# Refining an antibody Fv against Hfq

The starting design is an antibody Fv modelled against Hfq, an RNA-binding protein from Lihuaxuella thermophila. Nothing here is measured in the laboratory: every structure and every effect on binding is a computed prediction.

Target sequence: MKNLQSIFLNQLRTRRTLVTIYLMNGFQFRGVIVGFDTFTLTVQITGGKQQLIYKHAISTIIPAEPVSMGQEPGEG

Starting design: VH: QVQLQESGPGLVKPSETLSLTCTVSGYSITSASFWNWIRQPFGKGLEWMGYINNIGYKQFNPSLKNRVTISRDTSKNQFSLKLSSVTAADTAVYYCARQNASLRMDYWGQGTTVTVSS VL: DIQMTQSPSSLSASVGDRVTITCRASQDILRGVNWYQQKPGKAPKLLIYYAKNLQSGVPSRFSGSGSGTDYTFTISSLQPEDIATYFCQQTVSVLTTFGGGTKLEIK

Co-folded model of the target and the binder:
Amino acid sequence: MKNLQSIFLNQLRTRRTLVTIYLMNGFQFRGVIVGFDTFTLTVQITGGKQQLIYKHAISTIIPAEPVSMGQEPGEG
Amino acid sequence: QVQLQESGPGLVKPSETLSLTCTVSGYSITSASFWNWIRQPFGKGLEWMGYINNIGYKQFNPSLKNRVTISRDTSKNQFSLKLSSVTAADTAVYYCARQNASLRMDYWGQGTTVTVSS
Amino acid sequence: DIQMTQSPSSLSASVGDRVTITCRASQDILRGVNWYQQKPGKAPKLLIYYAKNLQSGVPSRFSGSGSGTDYTFTISSLQPEDIATYFCQQTVSVLTTFGGGTKLEIK
């Protein structure tokens, strides 16, 4: 049984959906999740740069379009 | 239903401060959204001026950042714009708009015309 | 600062025509583009969000596409009520910017 976090993040990663990531300190990032593990996300932002963000620093991840929680895209 | 309405003086003298308020109904300004000011000179395009978000974090257009202040009054469900040191170039229709958490500006006020003139 | 170059600046077309408007961003905007319709004397109205998604209540003759720096807005069959100015907007940056607009008229 897959957990909902992994399904959500993997849909965002595989579809390269633009997200807004709100941090606990009120700062925000906009970009595409390109990878994640148990503790971290890697986000590609504008200008070709990447940011590693620790999950415990994240308040909310809001995608620019809806994510299907019942579908798994073609995972590589 | 979410509604936004701009209010404030329609005429401002050069060098003074333009001050507008947006009153929001049907949605709390402390819910996840960005509360924006956008202006449009007559017959011209849209210029984003800045926002205040649901937790009070602010961002301003760099071309205006030294003259723009955006604030909010959560008890009245309002957010406000001040633009200092105005000139005739600041004559425009001013809109307030909600940008939701998915980055859509889905609700706009009807706009208020501000004329900068002696 | 991300520049949005919209073309054409004005356009005349007949009822039933396919209309195409383009926006080019100064850098990759990760499909973070919205399209708005503004009728004379009115506030802009959102039509398309995140490059291709139709806002609720918007007719299906409106569509959007594109990736990277190049984005297209299309009206498949122009109707008389589509007389308006159309704007693109990038939302990938917190410093959002609009295209210059396309004034659409019926000839």

Binder residues are marked HC (heavy chain) or LC (light chain) and numbered sequentially along each chain, not by an antibody scheme. Unmarked residues belong to Hfq.

The heavy chain lies across the target's strands, with HC F34 against Y22 and Q28, HC Y57 on F27, and CDR-H3 reaching R30 and I62 through A64. The light chain covers neighbouring loops, where LC R31 and LC Y50 hydrogen-bond to the backbone around R16, and LC Q27 to that of G47. The backbone of CDR-L3 also hydrogen-bonds to R30.

Each candidate is made from, and compared with, the best design so far, called the incumbent.

## 1. HC S102A and LC V92A

Together these swaps are predicted to be beneficial. In CDR-H3, HC S102 gives up its hydrogen bond to the P63 backbone and its packing on A64, leaving an alanine that only grazes them. In CDR-L3, LC A92 likewise loosens the valine's contact with T46, while LC L30 gains packing on L18. Smaller side chains may let the loops settle, but the contacts offer no clear explanation. Both alanines are carried forward.

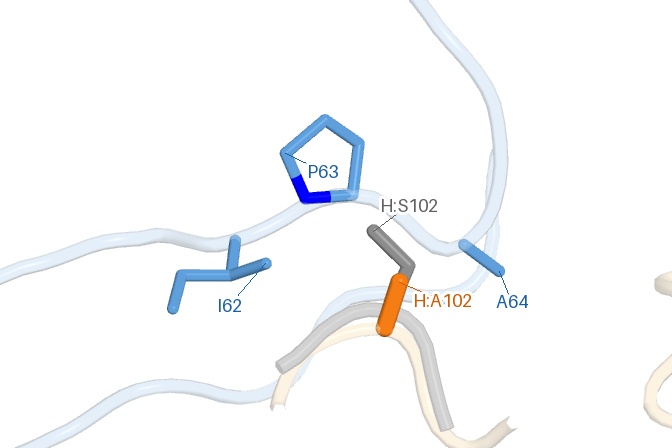
HC S102A beside target I62, P63 and A64, with the old side chain gray, the new one orange and target residues blue. These views use one predicted model apiece and draw its polar contacts as dashes; a bond that most other predictions lack is treated as absent in the text.

## 2. HC F34Y and HC Y57V

The predicted effect is neutral, so the incumbent stays. The hydroxyl added at HC 34, in CDR-H1, brings hydrogen bonds to Y22, Q28 and R30 while the ring keeps its packing. In CDR-H2, valine at HC 57 loses the tyrosine's bond to the N25 backbone and most of its contact with G26 and F27. A gain and a loss may be cancelling.

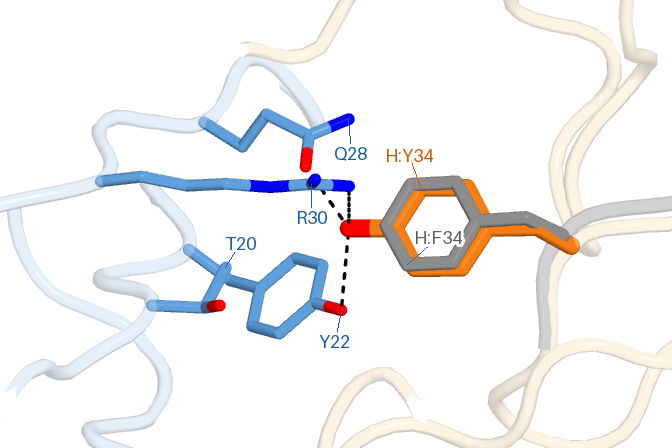
HC F34Y with target T20, Y22, Q28 and R30.

## 3. HC L103F

This CDR-H3 swap is predicted to be neutral and is not kept. Phenylalanine retains the leucine's packing on R30 and extends to T20. Nearby hydrogen bonds rearrange: HC A101, HC A102 and LC T91 gain bonds to T20 or R30, while LC S93 and HC Y57 lose theirs to R30 and N25. The ring seems to fit without adding a net advantage.

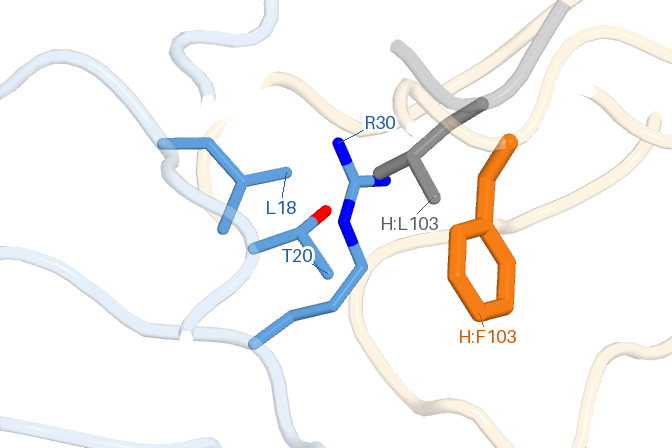
HC L103F with target L18, T20 and R30.

## 4. LC L30Y

Tyrosine at this CDR-L1 position is predicted to be beneficial. Where leucine packs on L18, G31 and V32, the ring lies across V32 and T46. LC A92 now packs on L18 and T46 and makes a backbone hydrogen bond to T46, though some contacts elsewhere lapse. A broad aromatic side chain plausibly suits this largely nonpolar patch and helps seat CDR-L3. The candidate becomes the incumbent.

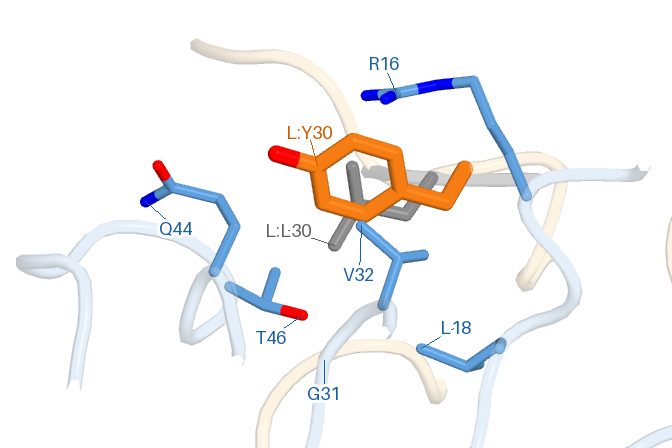
LC L30Y amid target R16, L18, G31, V32, Q44 and T46.

## 5. HC Y51K and HC N54D

This CDR-H2 pair is predicted to be strongly deleterious and is dropped. The original residues only brush Q28 and Y22, respectively. After the swaps the Fv shifts on the target: HC K51 finds no lasting partner, and HC D54 forms a salt bridge with R16. A new charge pair is evidently no guarantee of improvement when the whole pose moves.

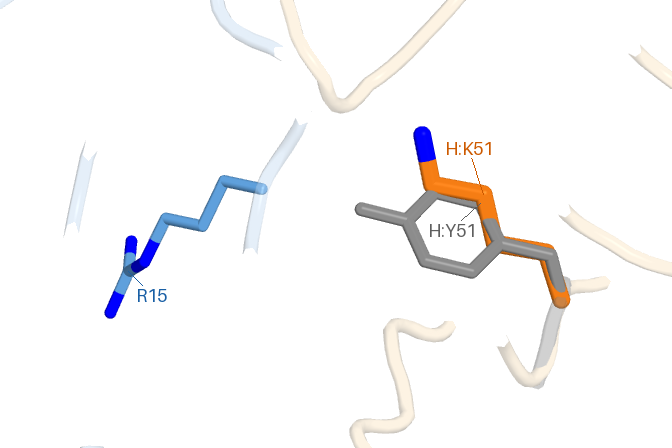
HC Y51K near target R15, with the old binder laid onto the new pose.

## 6. HC F34L and LC R31P

The prediction is again strongly deleterious, and no reliable binding pose emerges. In the incumbent, HC F34 packs on Q28 and LC R31 hydrogen-bonds to the backbone of R15 and R16. Proline cannot donate such bonds and may distort CDR-L1, although the loss of the HC ring could also contribute. Neither swap is kept.

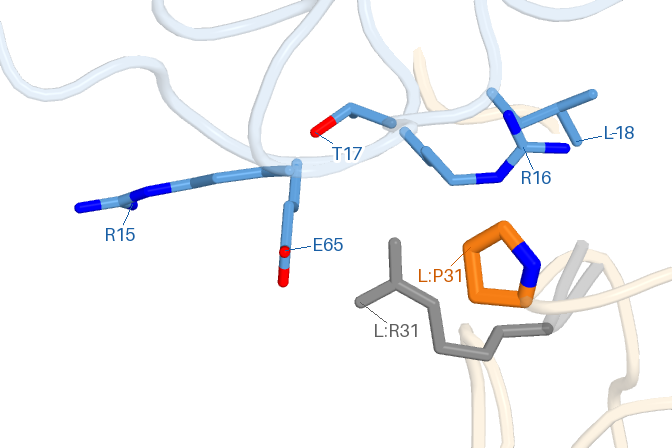
LC R31P by target R15, R16, T17, L18 and E65, with the variant laid onto the earlier design's pose.

## 7. LC Q27E and LC G32E

These CDR-L1 swaps are predicted to be strongly deleterious, leaving the incumbent in place. LC Q27 normally packs on G47 and bonds to its backbone, while LC G32 sits just within reach of L18. The candidate has no dependable pose. Glutamate lacks glutamine's hydrogen-bond donor, and replacing the glycine puts bulk and charge beside a hydrophobic residue, so either could be responsible.

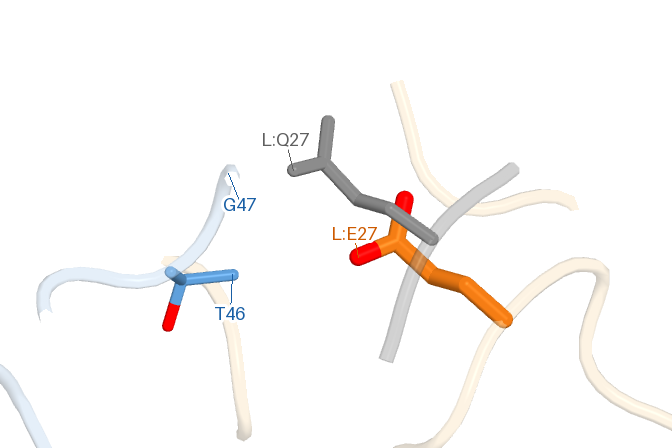
LC Q27E next to target T46 and G47.

## 8. HC F34Y and LC S93W

This combination is predicted to be deleterious and is set aside. HC Y34 again hydrogen-bonds to Y22, Q28 and R30. LC W93 keeps the serine's backbone bond to R30, but its large ring adds no packing, and neighbouring LC A92 stops packing on T46. Tryptophan may disturb CDR-L3, though its effect is not isolated.

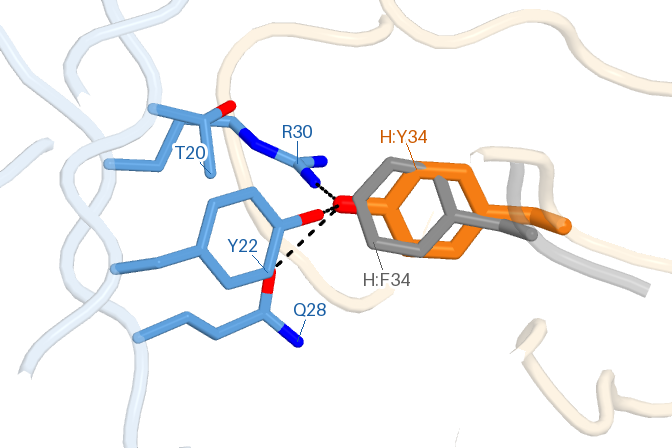
HC F34Y facing target T20, Y22, Q28 and R30.

## 9. HC Y57R and LC V94W

A neutral effect is predicted, and the incumbent holds. HC R57 trades the tyrosine's packing on Q28 for contact with G26 and F27 and a hydrogen bond to the N25 backbone. In CDR-L3, LC W94 only skims R30, on which the valine packs. LC K52 and LC N53 also engage E65, yet the added polar contacts bring no overall gain.

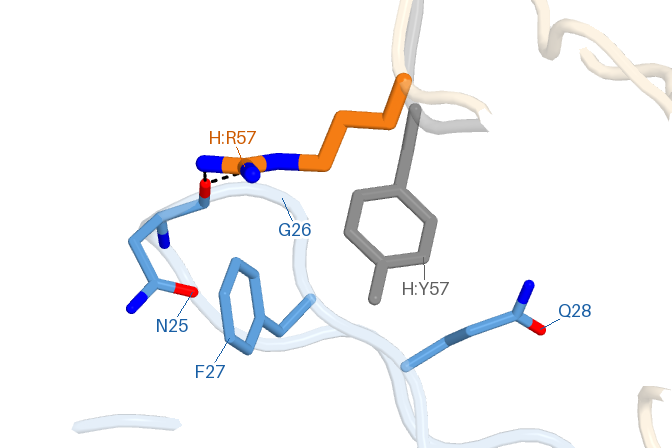
HC Y57R alongside target N25, G26, F27 and Q28.

## 10. HC F34L and LC Y50N

Replacing both rings is predicted to be deleterious, so neither swap survives. HC L34 makes only glancing contact with Q28 and R30. In CDR-L2, LC N50 still packs on A64 and E65 and bonds to E65, but loses the tyrosine's packing and backbone bond at L18. LC R31 also lets go of R16. The shorter side chains probably cannot span these surfaces.

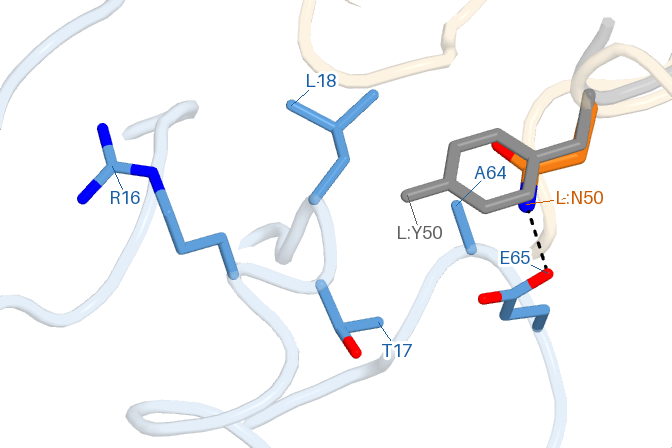
LC Y50N among target R16, T17, L18, A64 and E65.

## 11. HC Y51W and LC Y50F

Although both positions stay aromatic, the pair is predicted to be deleterious and is discarded. HC W51 touches Q28 as lightly as the tyrosine does. LC F50 packs on T17, A64 and E65 but loses L18, having no hydroxyl to bond with its backbone. That loss fits candidate 10 too, though the HC swap may share the cost.

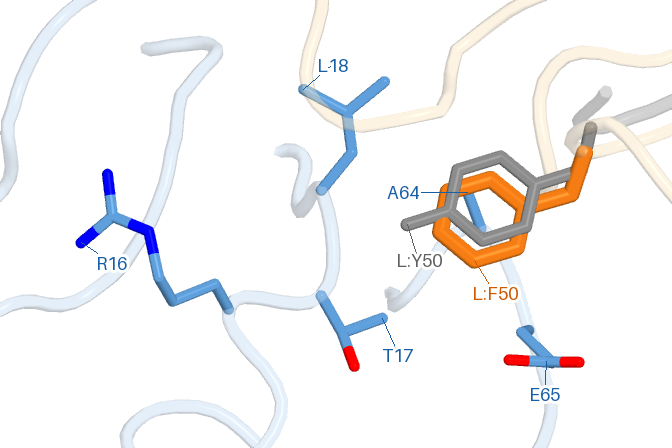
LC Y50F with target R16, T17, L18, A64 and E65.

## 12. HC Y51F and HC L103Y

The incumbent remains, as these swaps are predicted to be deleterious. HC 51 stays in marginal contact with Q28. HC Y103 keeps the packing on R30 and exchanges L18 for packing and a hydrogen bond at T20. Since phenylalanine at HC 103 is tolerated in an earlier background, suspicion falls on the hydroxyl added there or the one removed from HC 51. The contacts do not settle it.

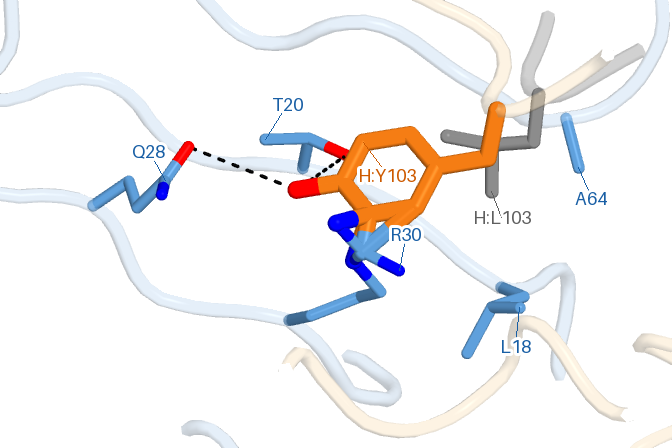
HC L103Y near target L18, T20, Q28, R30 and A64.

## 13. HC L103Y and LC G32Q

This candidate is predicted to be strongly deleterious and is not retained. HC L103 and LC G32 both lie by L18 in the incumbent, and with both enlarged, no convincing pose is found. HC Y103 still allows a pose in candidate 12, which points toward crowding by the glutamine.

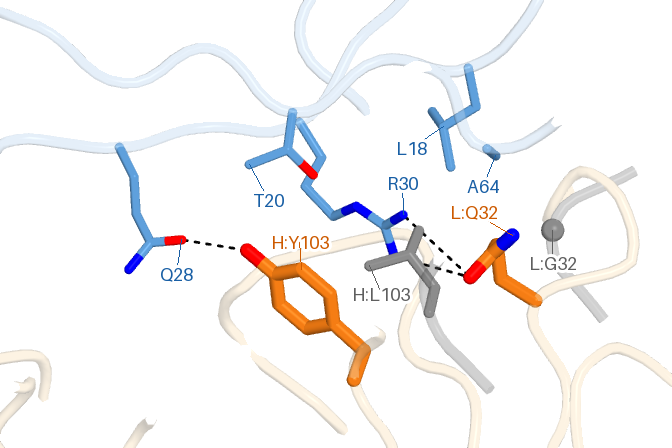
HC L103Y and LC G32Q with target L18, T20, Q28, R30 and A64.

## 14. HC Y57T and LC V94W

These swaps are predicted to be neutral and are not adopted. HC T57 leaves Q28 and just reaches G26, while LC W94 again loosens the contact with R30. Small gains at A64, T17 and E65 may compensate. Neither original side chain appears indispensable.

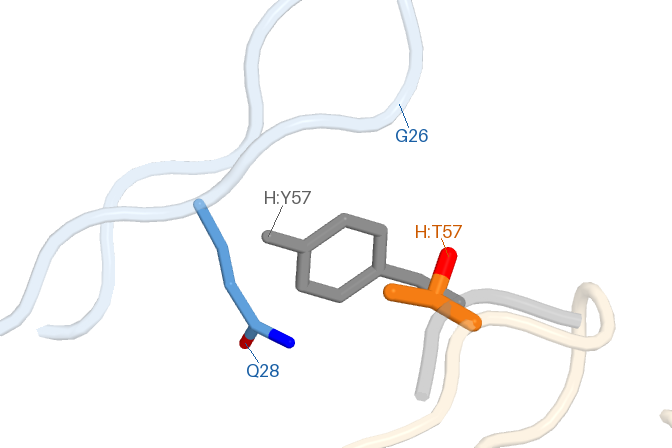
HC Y57T near target G26 and Q28.

## 15. LC G32F and LC Y50L

A strongly deleterious effect is predicted, and both swaps are dropped. The candidate cannot be placed reliably on Hfq. Leucine removes the LC Y50 ring and hydroxyl that engage L18, A64 and E65, while phenylalanine adds bulk at the glycine beside L18. Other LC 50 swaps keep a pose, making LC F32 the likelier cause.

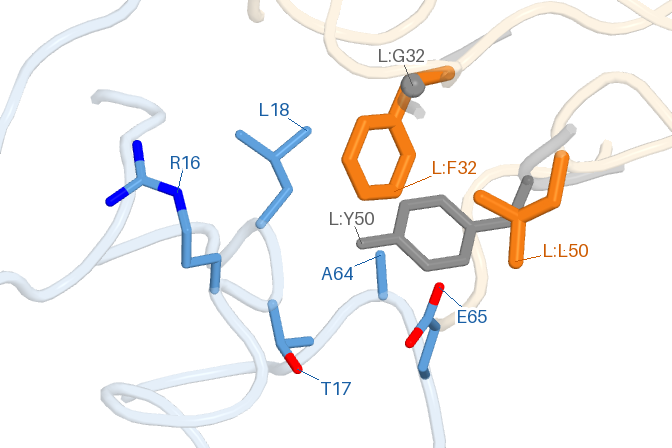
LC Y50L and LC G32F with target R16, T17, L18, A64 and E65.

## 16. LC G32M

On its own, this swap is predicted to be strongly deleterious and is rejected. The glycine makes only faint contact with L18, yet methionine leaves no credible pose. Charged, polar, aromatic and flexible nonpolar replacements now all accompany the same result. The likely inference is that there is no room for a large side chain, or that CDR-L1 needs glycine's backbone freedom.

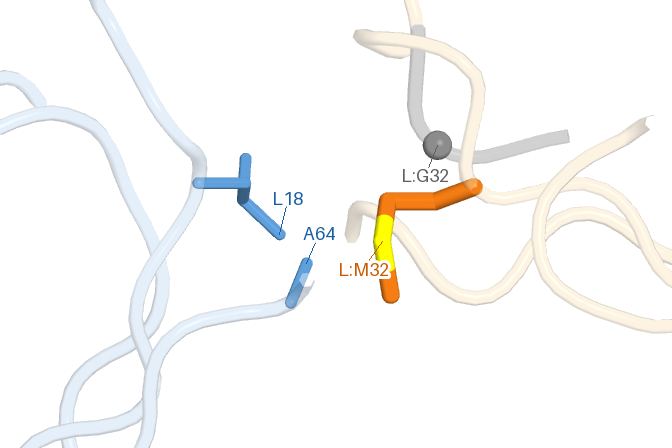
LC G32M beside target L18 and A64.

## 17. HC F34Y and HC Y57R

This pairing is predicted to be beneficial and becomes the incumbent. HC Y34 keeps its packing on Q28 and adds hydrogen bonds to Y22, Q28 and R30. HC R57 leaves Q28 to pack on G26 and bond to the N25 and G26 backbone, a good match for a long hydrogen-bond donor. LC Y30 also gains L18. Neither swap yields an improvement with its earlier partners, and neither is tested alone, so the credit belongs to the pair.

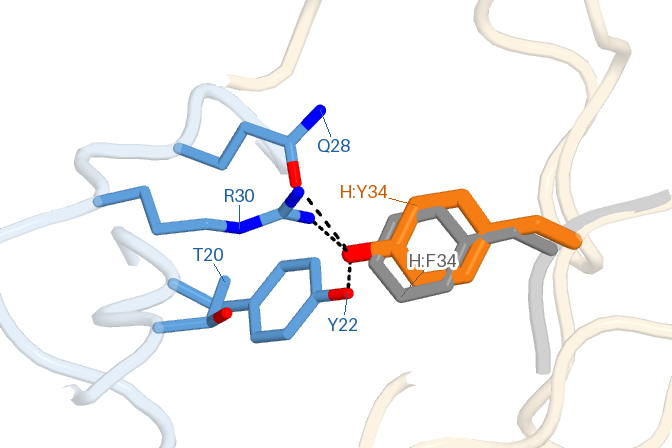
HC F34Y against target T20, Y22, Q28 and R30.

## 18. HC N54F

The swap is predicted to be neutral, and the incumbent is unchanged. Asparagine at this CDR-H2 position has no stable target contact, whereas phenylalanine packs on Y22. HC R57 meanwhile loses its bond to the N25 backbone, which may offset the aromatic contact.

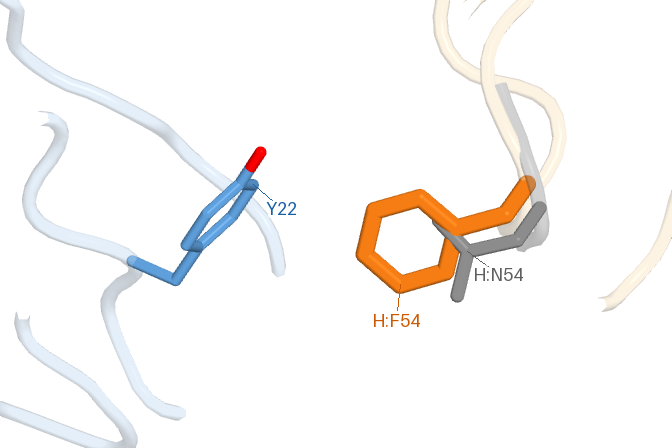
HC N54F next to target Y22.

## The resulting design

Candidate 17 is the best overall, carrying HC F34Y, Y57R and S102A with LC L30Y and V92A. Its interface is modelled with confidence, and together the swaps are predicted to be strongly beneficial relative to the start.

Final design: VH: QVQLQESGPGLVKPSETLSLTCTVSGYSITSASYWNWIRQPFGKGLEWMGYINNIGRKQFNPSLKNRVTISRDTSKNQFSLKLSSVTAADTAVYYCARQNAALRMDYWGQGTTVTVSS VL: DIQMTQSPSSLSASVGDRVTITCRASQDIYRGVNWYQQKPGKAPKLLIYYAKNLQSGVPSRFSGSGSGTDYTFTISSLQPEDIATYFCQQTASVLTTFGGGTKLEIK

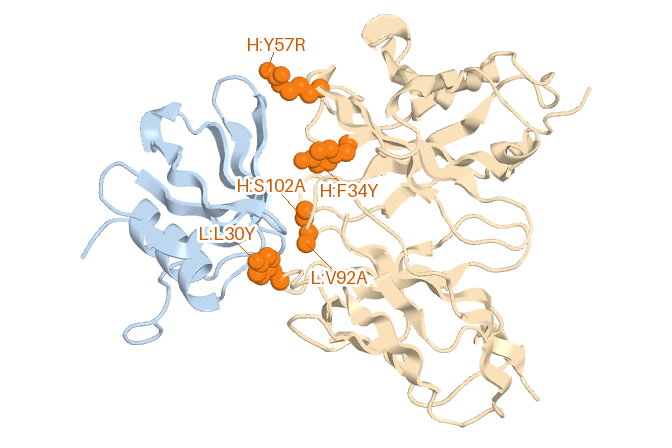
The whole final complex, with Hfq pale blue, the binder pale orange and side chains that differ from the start as orange spheres.

## What Hfq wants from a binder

On the target's strands, the predictions favor rings and hydrogen-bonding groups together: tyrosine at HC 34 for Y22, Q28 and R30, paired with arginine at HC 57 for the N25 and G26 backbone. R30 is further held by HC L103, LC V94 and the CDR-L3 backbone. Around L18, V32 and T46, they favor tyrosine at LC 30, with the small alanines at LC 92 and HC 102 supported as a pair.

They also favor keeping LC Q27, LC R31 and LC Y50, which bond to exposed target backbone, along with HC Y51 by Q28, although these are only ever changed in pairs. Extra aromatic bulk brings no predicted gain at HC 54, HC 103, LC 93 or LC 94. The clearest thing to avoid is a large side chain at LC 32, where the predictions favor keeping glycine despite its slight contact with the target.